# Refining a nanobody against the Universal stress protein, one edit at a time

The target is the Universal stress protein from Anaerolineae bacterium: MRKMLVAVDGSEYSLAAVKAAAKLAAERGIEKVTLLNVIPTTPTPVGPMPTAAAPEDVAAWEVFDQPQAILKQAGVEPLLLLREGDPANEIVEAAKEGGFDLIVVGHRGLSPIKAFLLGSVSNRVVTHAPCSVLVVRPENATHE
The starting nanobody, numbered straight along its chain: EVQLVESGGGLVQAGGSLRLSCVASGIINEDNEMAWYRQPPGNERDWVATILGDILSYADSVKGRFTVSRDNAKNTLYLQMNSLEPEDTATYYCWDPQNRIWGQGTLVTVSS

This is the structural model for those sequences.
Amino acid sequence: MRKMLVAVDGSEYSLAAVKAAAKLAAERGIEKVTLLNVIPTTPTPVGPMPTAAAPEDVAAWEVFDQPQAILKQAGVEPLLLLREGDPANEIVEAAKEGGFDLIVVGHRGLSPIKAFLLGSVSNRVVTHAPCSVLVVRPENATHE
Amino acid sequence: EVQLVESGGGLVQAGGSLRLSCVASGIINEDNEMAWYRQPPGNERDWVATILGDILSYADSVKGRFTVSRDNAKNTLYLQMNSLEPEDTATYYCWDPQNRIWGQGTLVTVSS
């Protein structure tokens, strides 16, 4: 049985990772997939909001909206995990703590140098992961 | 309809401890995530902790001092707060991300 952890950050690269995970889970009869978002340690706090559920109070959770829809359309139940810290470290630690046997991330950084945070995150996750890592390229990866 | 009710807040001296409870009035799937947030006076609501099954996640500001747990038989989420500091003064809320439901909040005041 496979237990999958998919890192998401709202980018098209992380959405490609979610689509690949959804397909793999559906093909393997995996019922649940855990989506992880890591709030970077550089704080950008959401302001005080009325009890009537203001979106900004939960901006970190909104990153899961499209990923959840993708998983649900594939018949896969999404589980949501929010952490704070260094993204690569937190992804690796969550995989250890939850006993995940597959981490799925966006590819970023196929070239030697990339300025995007996700590129450096995927490289470090591959290097330090406690389990197999699936690095996913979007359809337009030939652009890179 | 799911409703969340927090309790256990109060006045405590710095260095003290409190245990907050959040009781759900509906069915909560034990596999689903629940979270704690807090709103310091005059400030924005900040994430504190999330529990997803056996996976526990904490904001850096509370790591090592706070522990989140749940009792599925009682439909109750807990936040154990130790080594409290005046900066922990806030109204504490539980949050159900799947249903997008807040509790009413419970006030914690930490005096120096």
């Amino acid at each position: 049985m496979r237990k999958m952890l998919v890192a998401v950050d709202g980018s098209e690269y992380s959405l490609a990772a979610v689509k690949a995970a959804a397909k793999l889970a559906a093909e393997r009869g995996i019922e649940k997939v855990t989506l992880l978002n890591v709030i970077p340690t550089t704080p950008t706090p959401v302001g005080p909001m009325p009890t009537a559920a203001a979106p900004e109070d939960v901006a970190a959770w909104e990153v899961f909206d499209q990923p959840q829809a993708i998983l649900k359309q594939a018949g896969v139940e999404p589980l949501l995990l929010l952490r704070e810290g260094d993204p690569a470290n937190e992804i690796v630690e969550a995989a250890k703590e939850g006993g995940f046997d597959l981490i799925v991330v966006g590819h970023r950084g196929l070239s030697p140098i990339k300025a995007f945070l996700l590129g450096s995150v995927s490289n470090r996750v591959v290097t330090h992961a406690p389990c197999s890592v699936l690095v996913v390229r979007p359809e337009n990866a030939t652009h890179e | 309809e799911v409703q969340l009710v927090e309790s256990g807040g109060g006045l405590v001296q710095a260095g003290g401890s409190l245990r907050l409870s959040c009781v759900a009035s509906g069915i909560i799937n034990e596999d689903n995530e629940m979270a704690w947030y807090r709103q310091p006076p005059g400030n924005e609501r900040d994430w504190v902790a999330t529990i997803l099954g056996d996976i526990l996640s904490y904001a850096d500001s509370v790591k090592g001092r706070f522990t989140v747990s749940r009792d599925n038989a009682k439909n109750t989420l807990y936040l154990q707060m130790n080594s409290l500091e005046p900066e922990d003064t806030a109204t504490y809320y539980c949050w159900d991300p799947q249903n997008r439901i807040w509790g009413q909040g419970t006030l914690v005041t930490v005096s120096s």

Every structure and every verdict on binding below is computed from a modelled interface, not measured in a laboratory.

## CDR2 on the central strand, CDR3 on Trp61

The first design carried one edit in CDR2, Leu52→Val. All told, this variant was predicted to bind the target more weakly than the starting design, which stayed the current lead. Leu52 had rested against the target's Leu79 and Leu81. The modelled position of Val52 was too uncertain to read contacts from. Both side chains are hydrophobic, so the smaller size of valine is the likelier cause, though this is only an inference.

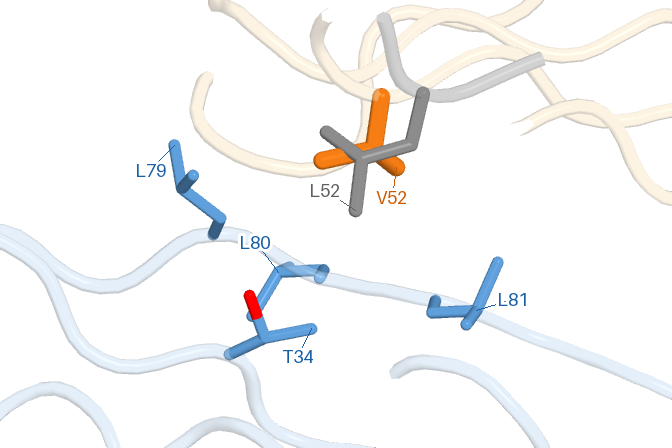
Leu52→Val beside the target's Thr34, Leu79, Leu80 and Leu81, with the old side chain in gray, the new one in orange and the target in blue. Dashes in these pictures mark polar contacts in a single prediction; the text goes by what most predictions agree on, which may be fewer bonds.

The second design paired Ala59→Leu in CDR2 with Pro97→Arg in CDR3. Note re this pair: it was predicted to weaken affinity for the target, and the lead did not change. Ala59 had only grazed the target's Glu84, while Pro97 lay against the ring of Trp61. Neither new side chain was placed reliably. Arginine may have given up some of proline's compact, nonpolar contact with Trp61, but the pairing hides which edit did the harm.

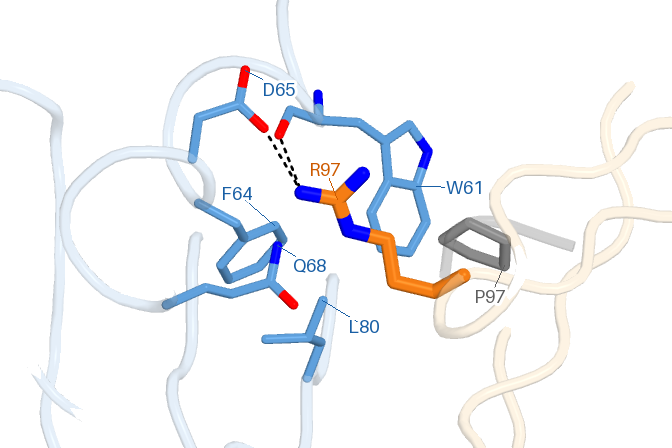
Pro97→Arg near the target's Trp61, Phe64, Asp65, Gln68 and Leu80.

The next design joined Ser57→Gly in CDR2 to Pro97→His in CDR3. The pair appeared detrimental to binding in the prediction, so it was set aside. The Ser57 side chain had hydrogen-bonded to the backbone of the target's Leu82 and to Arg83, and glycine has no side chain to do either. Pro97 again gave up its place on Trp61. The model did not settle the new contacts, so the loss cannot be assigned to one edit.

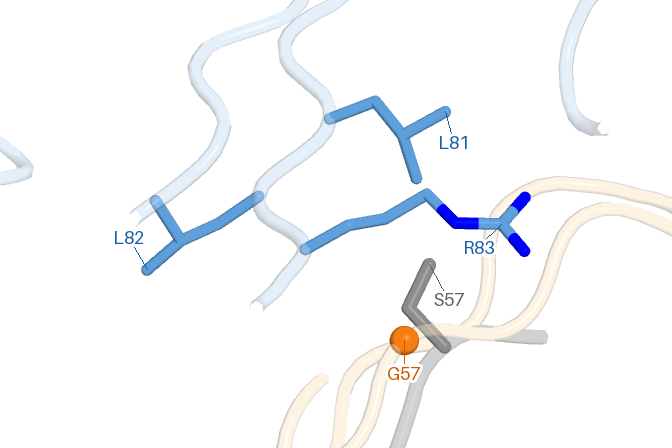
Ser57→Gly near the target's Leu81, Leu82 and Arg83.

## The CDR1 floor and its neighbours

Two edits in CDR1 came next, Glu33→Trp and Ala35→Leu. Predicted binding deteriorated versus the current lead, which was kept. The Glu33 side chain had hydrogen-bonded to the backbone of the target's Leu80 and touched that residue, and Ala35 made slight contact with Trp61. Both replacements are bulkier, so crowding is a plausible reason, but their modelled positions were not dependable.

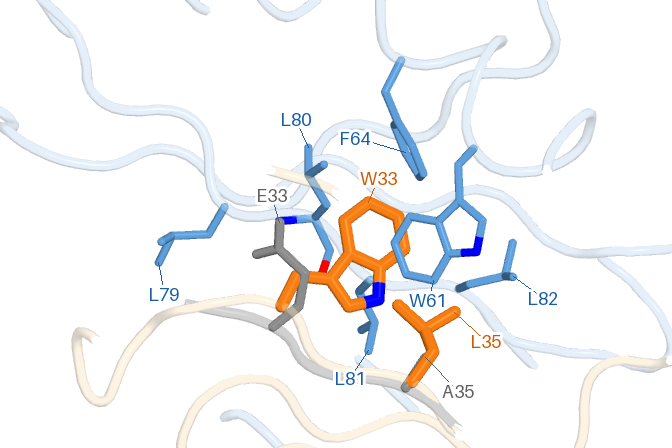
Glu33→Trp and Ala35→Leu, with the variant laid onto the earlier design's pose, near the target's Trp61, Phe64, Leu79, Leu80, Leu81 and Leu82.

The following design combined Ala35→Asp in CDR1 with Leu56→Ser in CDR2. Relative to the current lead, the pair was predicted to make the interaction with the target weaker, and neither edit was carried forward. Leu56 had met the target's Arg83 through a backbone hydrogen bond, which a new side chain need not abolish. Asp35 would put a charge close to the aromatic Trp61, a possible cause, but the modelled contacts were too unsure to confirm it.

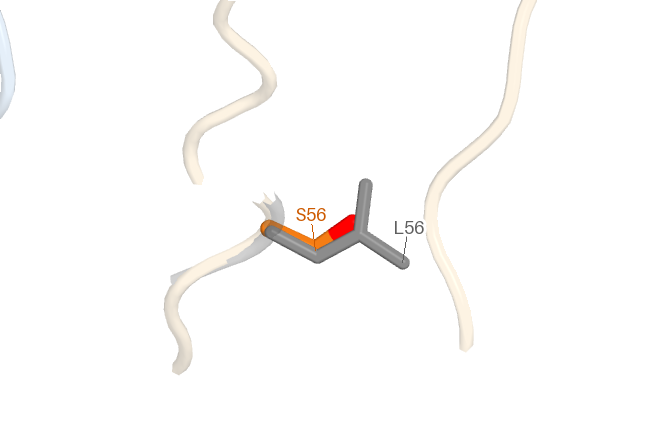
Leu56→Ser, with the variant laid onto the earlier design's pose; no target residue is close enough to be drawn.

Ala35→Asp was then tried with Arg100→Asp in CDR3. Against the current lead, this variant was predicted to lose on affinity, leaving the lead unchanged. Arg100 had formed a salt bridge with the target's Asp65. Aspartate reverses the charge, so attraction probably gave way to repulsion. With Asp35 present as well, and no trustworthy placement for either residue, that remains an inference.

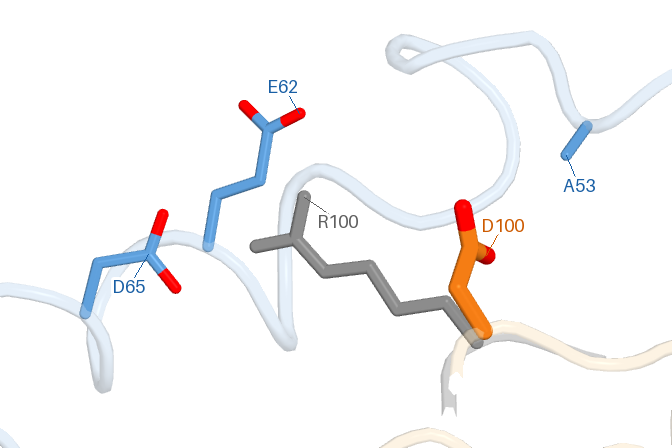
Arg100→Asp, with the variant laid onto the earlier design's pose, near the target's Ala53, Glu62 and Asp65.

## Position 56 and the hydrophobic patch

A single CDR2 edit followed, Leu56→Thr. All told, this variant was predicted to bind the target more strongly, and it became the current lead. Thr56 kept the backbone hydrogen bond to the target's Arg83 that Leu56 had made. Since the recorded contact is the same before and after, the contacts do not explain the gain.

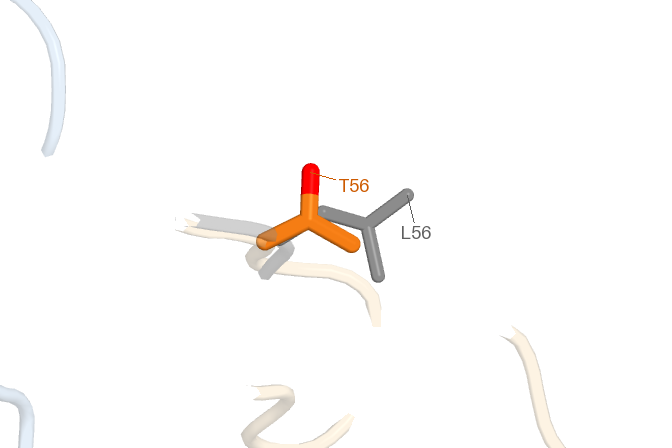
Leu56→Thr, where no target residue is close enough to be drawn.

On this lead, Ala35→Leu in CDR1 was paired with Pro97→Met in CDR3. Note re this pair: predicted affinity for the target was weakened by a large margin, and the lead stood. Ala35 had little contact with the target's Trp61, while Pro97 lay directly on it. Methionine and leucine are both hydrophobic, so lost greasiness is not the obvious culprit; added bulk near Trp61 may be. The new contacts could not be resolved.

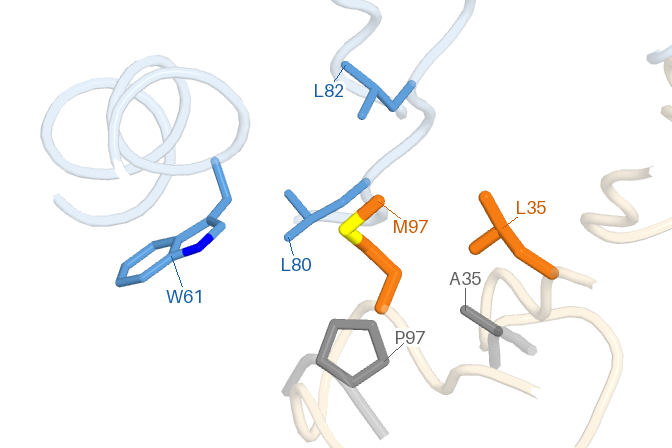
Pro97→Met and Ala35→Leu near the target's Trp61, Leu80 and Leu82.

Leu52→Val was tried again, now alongside Thr56. The edit appeared strongly detrimental to binding in the prediction, and Leu52 stayed. As before, leucine touched the target's Leu79 and Leu81, and valine's placement was uncertain. Poorer filling by the smaller side chain would fit, but nothing in the contacts shows why the predicted loss was larger this time.

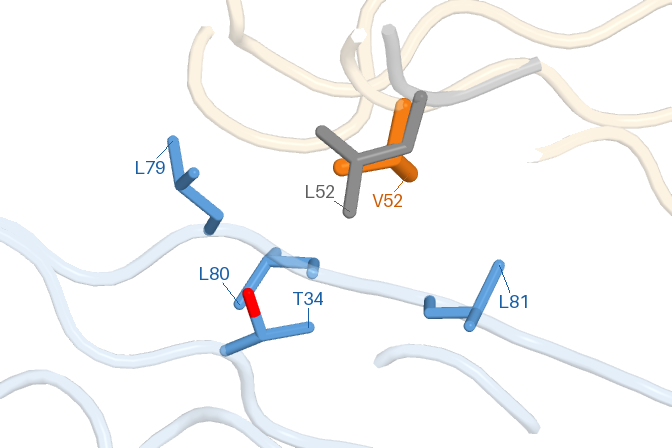
Leu52→Val near the target's Thr34, Leu79, Leu80 and Leu81.

## The charged edge around Lys32

Next came Asp31→Pro in CDR1, alone. Predicted binding deteriorated versus the current lead, so Asp31 was retained. Asp31 had formed a salt bridge with the target's Lys32, whereas Pro31 held no lasting contact. Proline is uncharged and cannot replace that attraction, which probably accounts for the loss. The binder's Glu30 also ended up near the target's Glu77, a pairing of like charges.

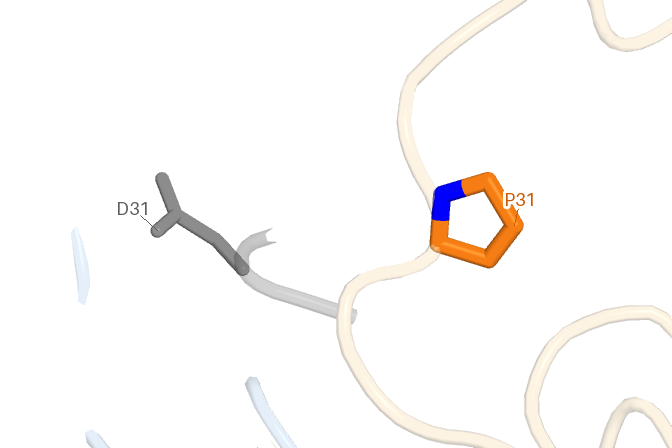
Asp31→Pro, with the old binder laid onto the new pose; no target residue is close enough to be drawn.

The next design edited Glu33→Ser in CDR1 and Gly53→Glu in CDR2. Relative to the current lead, the pair was predicted to make the interaction with the target far stronger, and both edits were carried forward. Ser33 kept the side-chain hydrogen bond to the backbone of the target's Leu80, though not the broader contact with that residue. Gly53 had made no steady contact; Glu53 formed a salt bridge with the target's Lys3. That added attraction is a likely contributor, but the two edits were never separated.

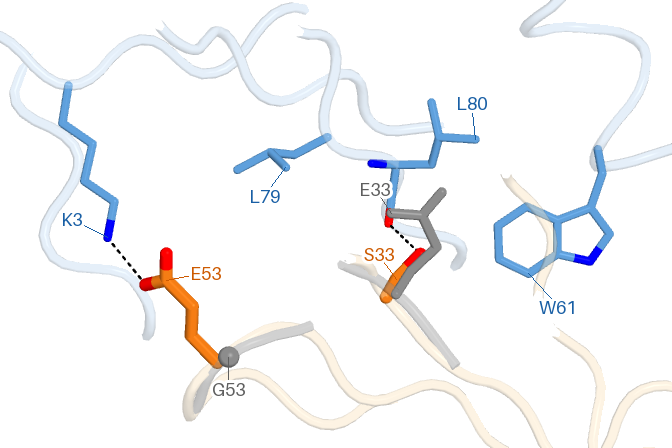
Glu33→Ser and Gly53→Glu near the target's Lys3, Trp61, Leu79 and Leu80.

Then Asn32→Asp in CDR1 was combined with Leu52→Tyr in CDR2. Against the current lead, this variant was predicted to lose heavily on affinity, and it was dropped. Asn32 had been only marginally in contact with the target's Glu77, and Leu52 sat against Leu79 and Leu81. A negative charge at position 32 could be repelled by Glu77, but tyrosine's bulk was introduced at the same time, and neither side chain had a dependable modelled position.

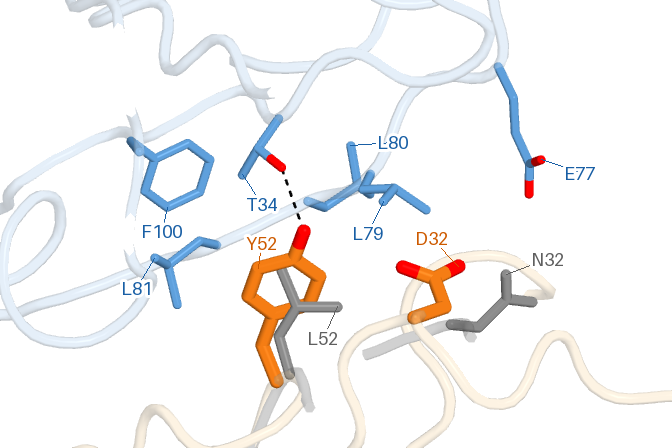
Leu52→Tyr and Asn32→Asp near the target's Thr34, Glu77, Leu79, Leu80, Leu81 and Phe100.

## The Arg83 strand and the ends of the interface

Two neighbouring CDR2 edits followed, Thr56→Asn and Ser57→Tyr. All told, the variant was predicted to bind the target far more weakly, so the lead remained as it was. Thr56 had supplied a backbone hydrogen bond to the target's Arg83, and the Ser57 side chain had bonded to Arg83 and to the backbone of Leu82. Tyrosine is much larger than serine, and crowding may be to blame, though the new arrangement was unclear and the edits came together.

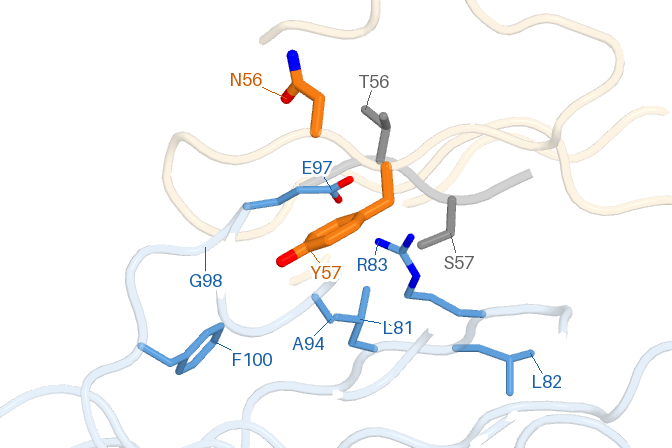
Ser57→Tyr and Thr56→Asn near the target's Leu81, Leu82, Arg83, Ala94, Glu97, Gly98 and Phe100.

In CDR3, Pro97→Thr was joined to Gln98→Thr. Note re this pair: it was predicted to weaken affinity for the target, and was not kept. Thr97 still touched the target's Trp61. Gln98, however, had used its side chain to hydrogen-bond to the backbone of Pro78 and had also rested on Leu80; the shorter Thr98 held neither contact. That loss is the likelier reason, although the hydrogen bond from the binder's Ser57 to Arg83 disappeared too.

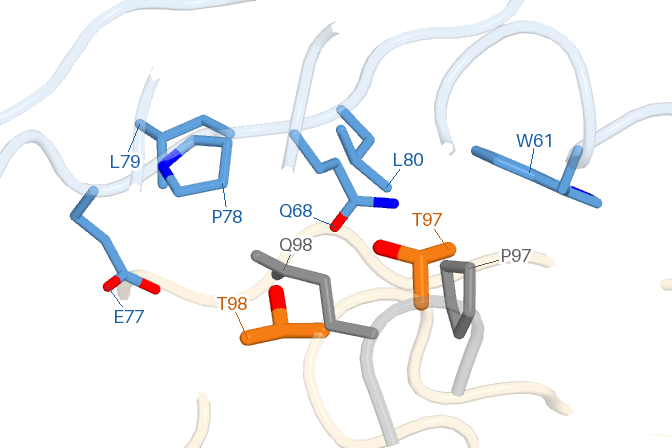
Gln98→Thr and Pro97→Thr near the target's Trp61, Gln68, Glu77, Pro78, Leu79 and Leu80.

Ser57→Gly returned, this time by itself. The edit appeared beneficial to binding in the prediction, and Gly57 joined the current lead. Serine's hydrogen bonds to Arg83 and the backbone of Leu82 were gone, leaving only faint contact with those target residues. The binder's Trp47 gained contact with the target's Ile39, but whether this outweighs the lost bonds is not something the contacts can settle.

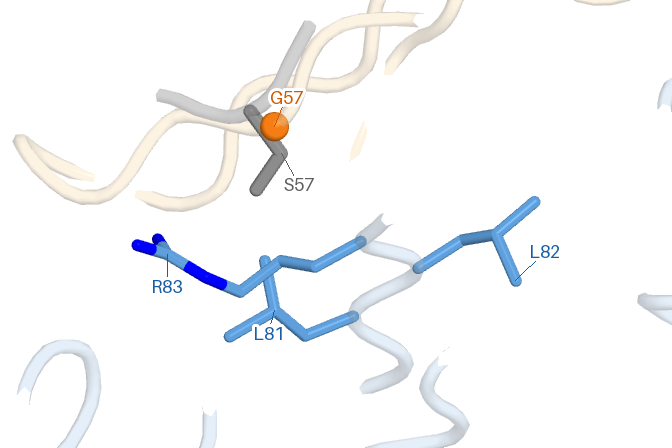
Ser57→Gly near the target's Leu81, Leu82 and Arg83.

Two more CDR2 edits were then made together, Ile55→Met and Gly57→Gln. Predicted binding deteriorated versus the current lead, and both were left out. Met55 kept isoleucine's contacts with the target's Leu81, Glu97, Gly98 and Phe100. Gln57 reached Arg83 and hydrogen-bonded to the backbone of Glu84, and Ser33 gained contact with Leu80. Elsewhere, the binder's Tyr37 lost its hydrogen bond to the backbone of Asp57 and its contact there, and Trp47 left Ile39. These losses may have outweighed the local gains.

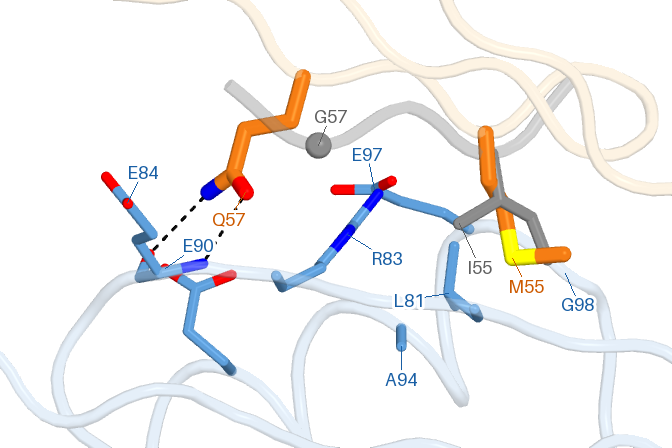
Ile55→Met and Gly57→Gln near the target's Leu81, Arg83, Glu84, Glu90, Ala94, Glu97 and Gly98.

Another design put Leu52→Val together with Ile55→Met, keeping Gly57. Relative to the current lead, the pair was predicted to make the interaction with the target stronger, and both edits were adopted. Val52 held leucine's contacts with Leu79 and Leu81. Met55 now touched Thr34, Leu81 and Phe100, giving up Glu97 and Gly98. Glu53 exchanged its salt bridge with Lys3 for one with Lys32, while Asn29 lost a hydrogen bond to Glu77. Methionine's longer side chain may compensate for the smaller valine, but the pair cannot apportion credit.

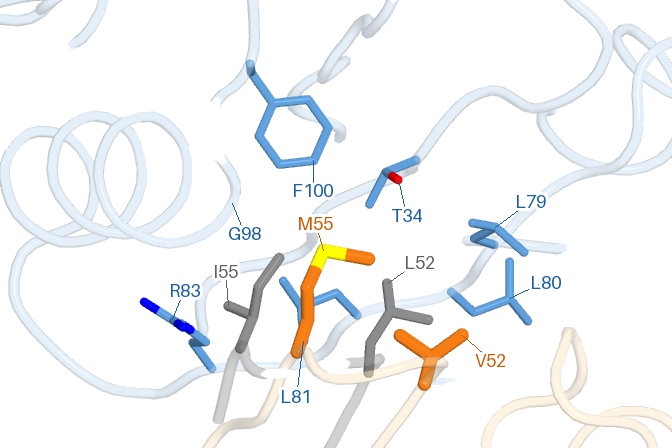
Ile55→Met and Leu52→Val near the target's Thr34, Leu79, Leu80, Leu81, Arg83, Gly98 and Phe100.

That design is the overall best, predicted to bind far more strongly than the starting one. It carries Glu33→Ser, Leu52→Val, Gly53→Glu, Ile55→Met, Leu56→Thr and Ser57→Gly: EVQLVESGGGLVQAGGSLRLSCVASGIINEDNSMAWYRQPPGNERDWVATIVEDMTGYADSVKGRFTVSRDNAKNTLYLQMNSLEPEDTATYYCWDPQNRIWGQGTLVTVSS

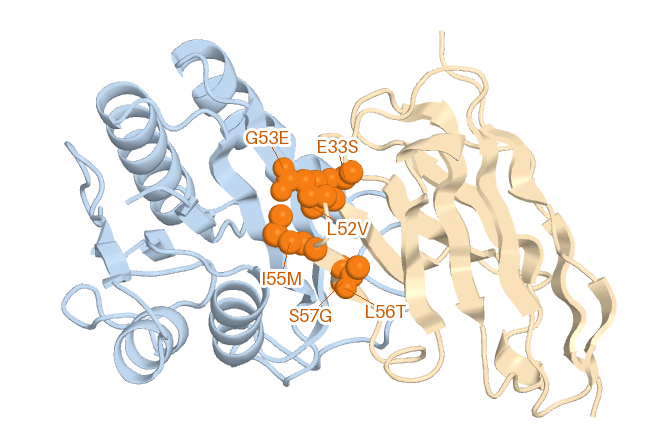
The whole final complex, with the target in pale blue, the binder in pale orange and the side chains that differ from the start as orange spheres.

## What this target wants from a binder

The predictions favor hydrophobic side chains at 52 and 55, set against the target's Leu79, Leu81 and Phe100. The two positions seem to depend on each other: valine at 52 lost alone but gained beside Met55, and Met55 lost beside Gln57.

Near Lys32, they favor acidic residues. Replacing Asp31 with proline alone cost predicted binding, and Glu53 arrived in a strongly favored pair, as did the small, polar Ser33 facing Leu80.

Position 57 favors glycine over serine when tested alone; designs with tyrosine or glutamine there fell behind, each with a second edit. Threonine at 56 is supported by a test of its own.

Around Trp61, the safest course is to keep Ala35 and Pro97, since every design that changed either was predicted weaker, though always in pairs. Gln98 deserves keeping for its contact with Leu80, and Arg100 for its salt bridge with Asp65. What to avoid, as far as these predictions reach, is reversed charge opposite Asp65, lost charge opposite Lys32, and bulk at 33 or 57.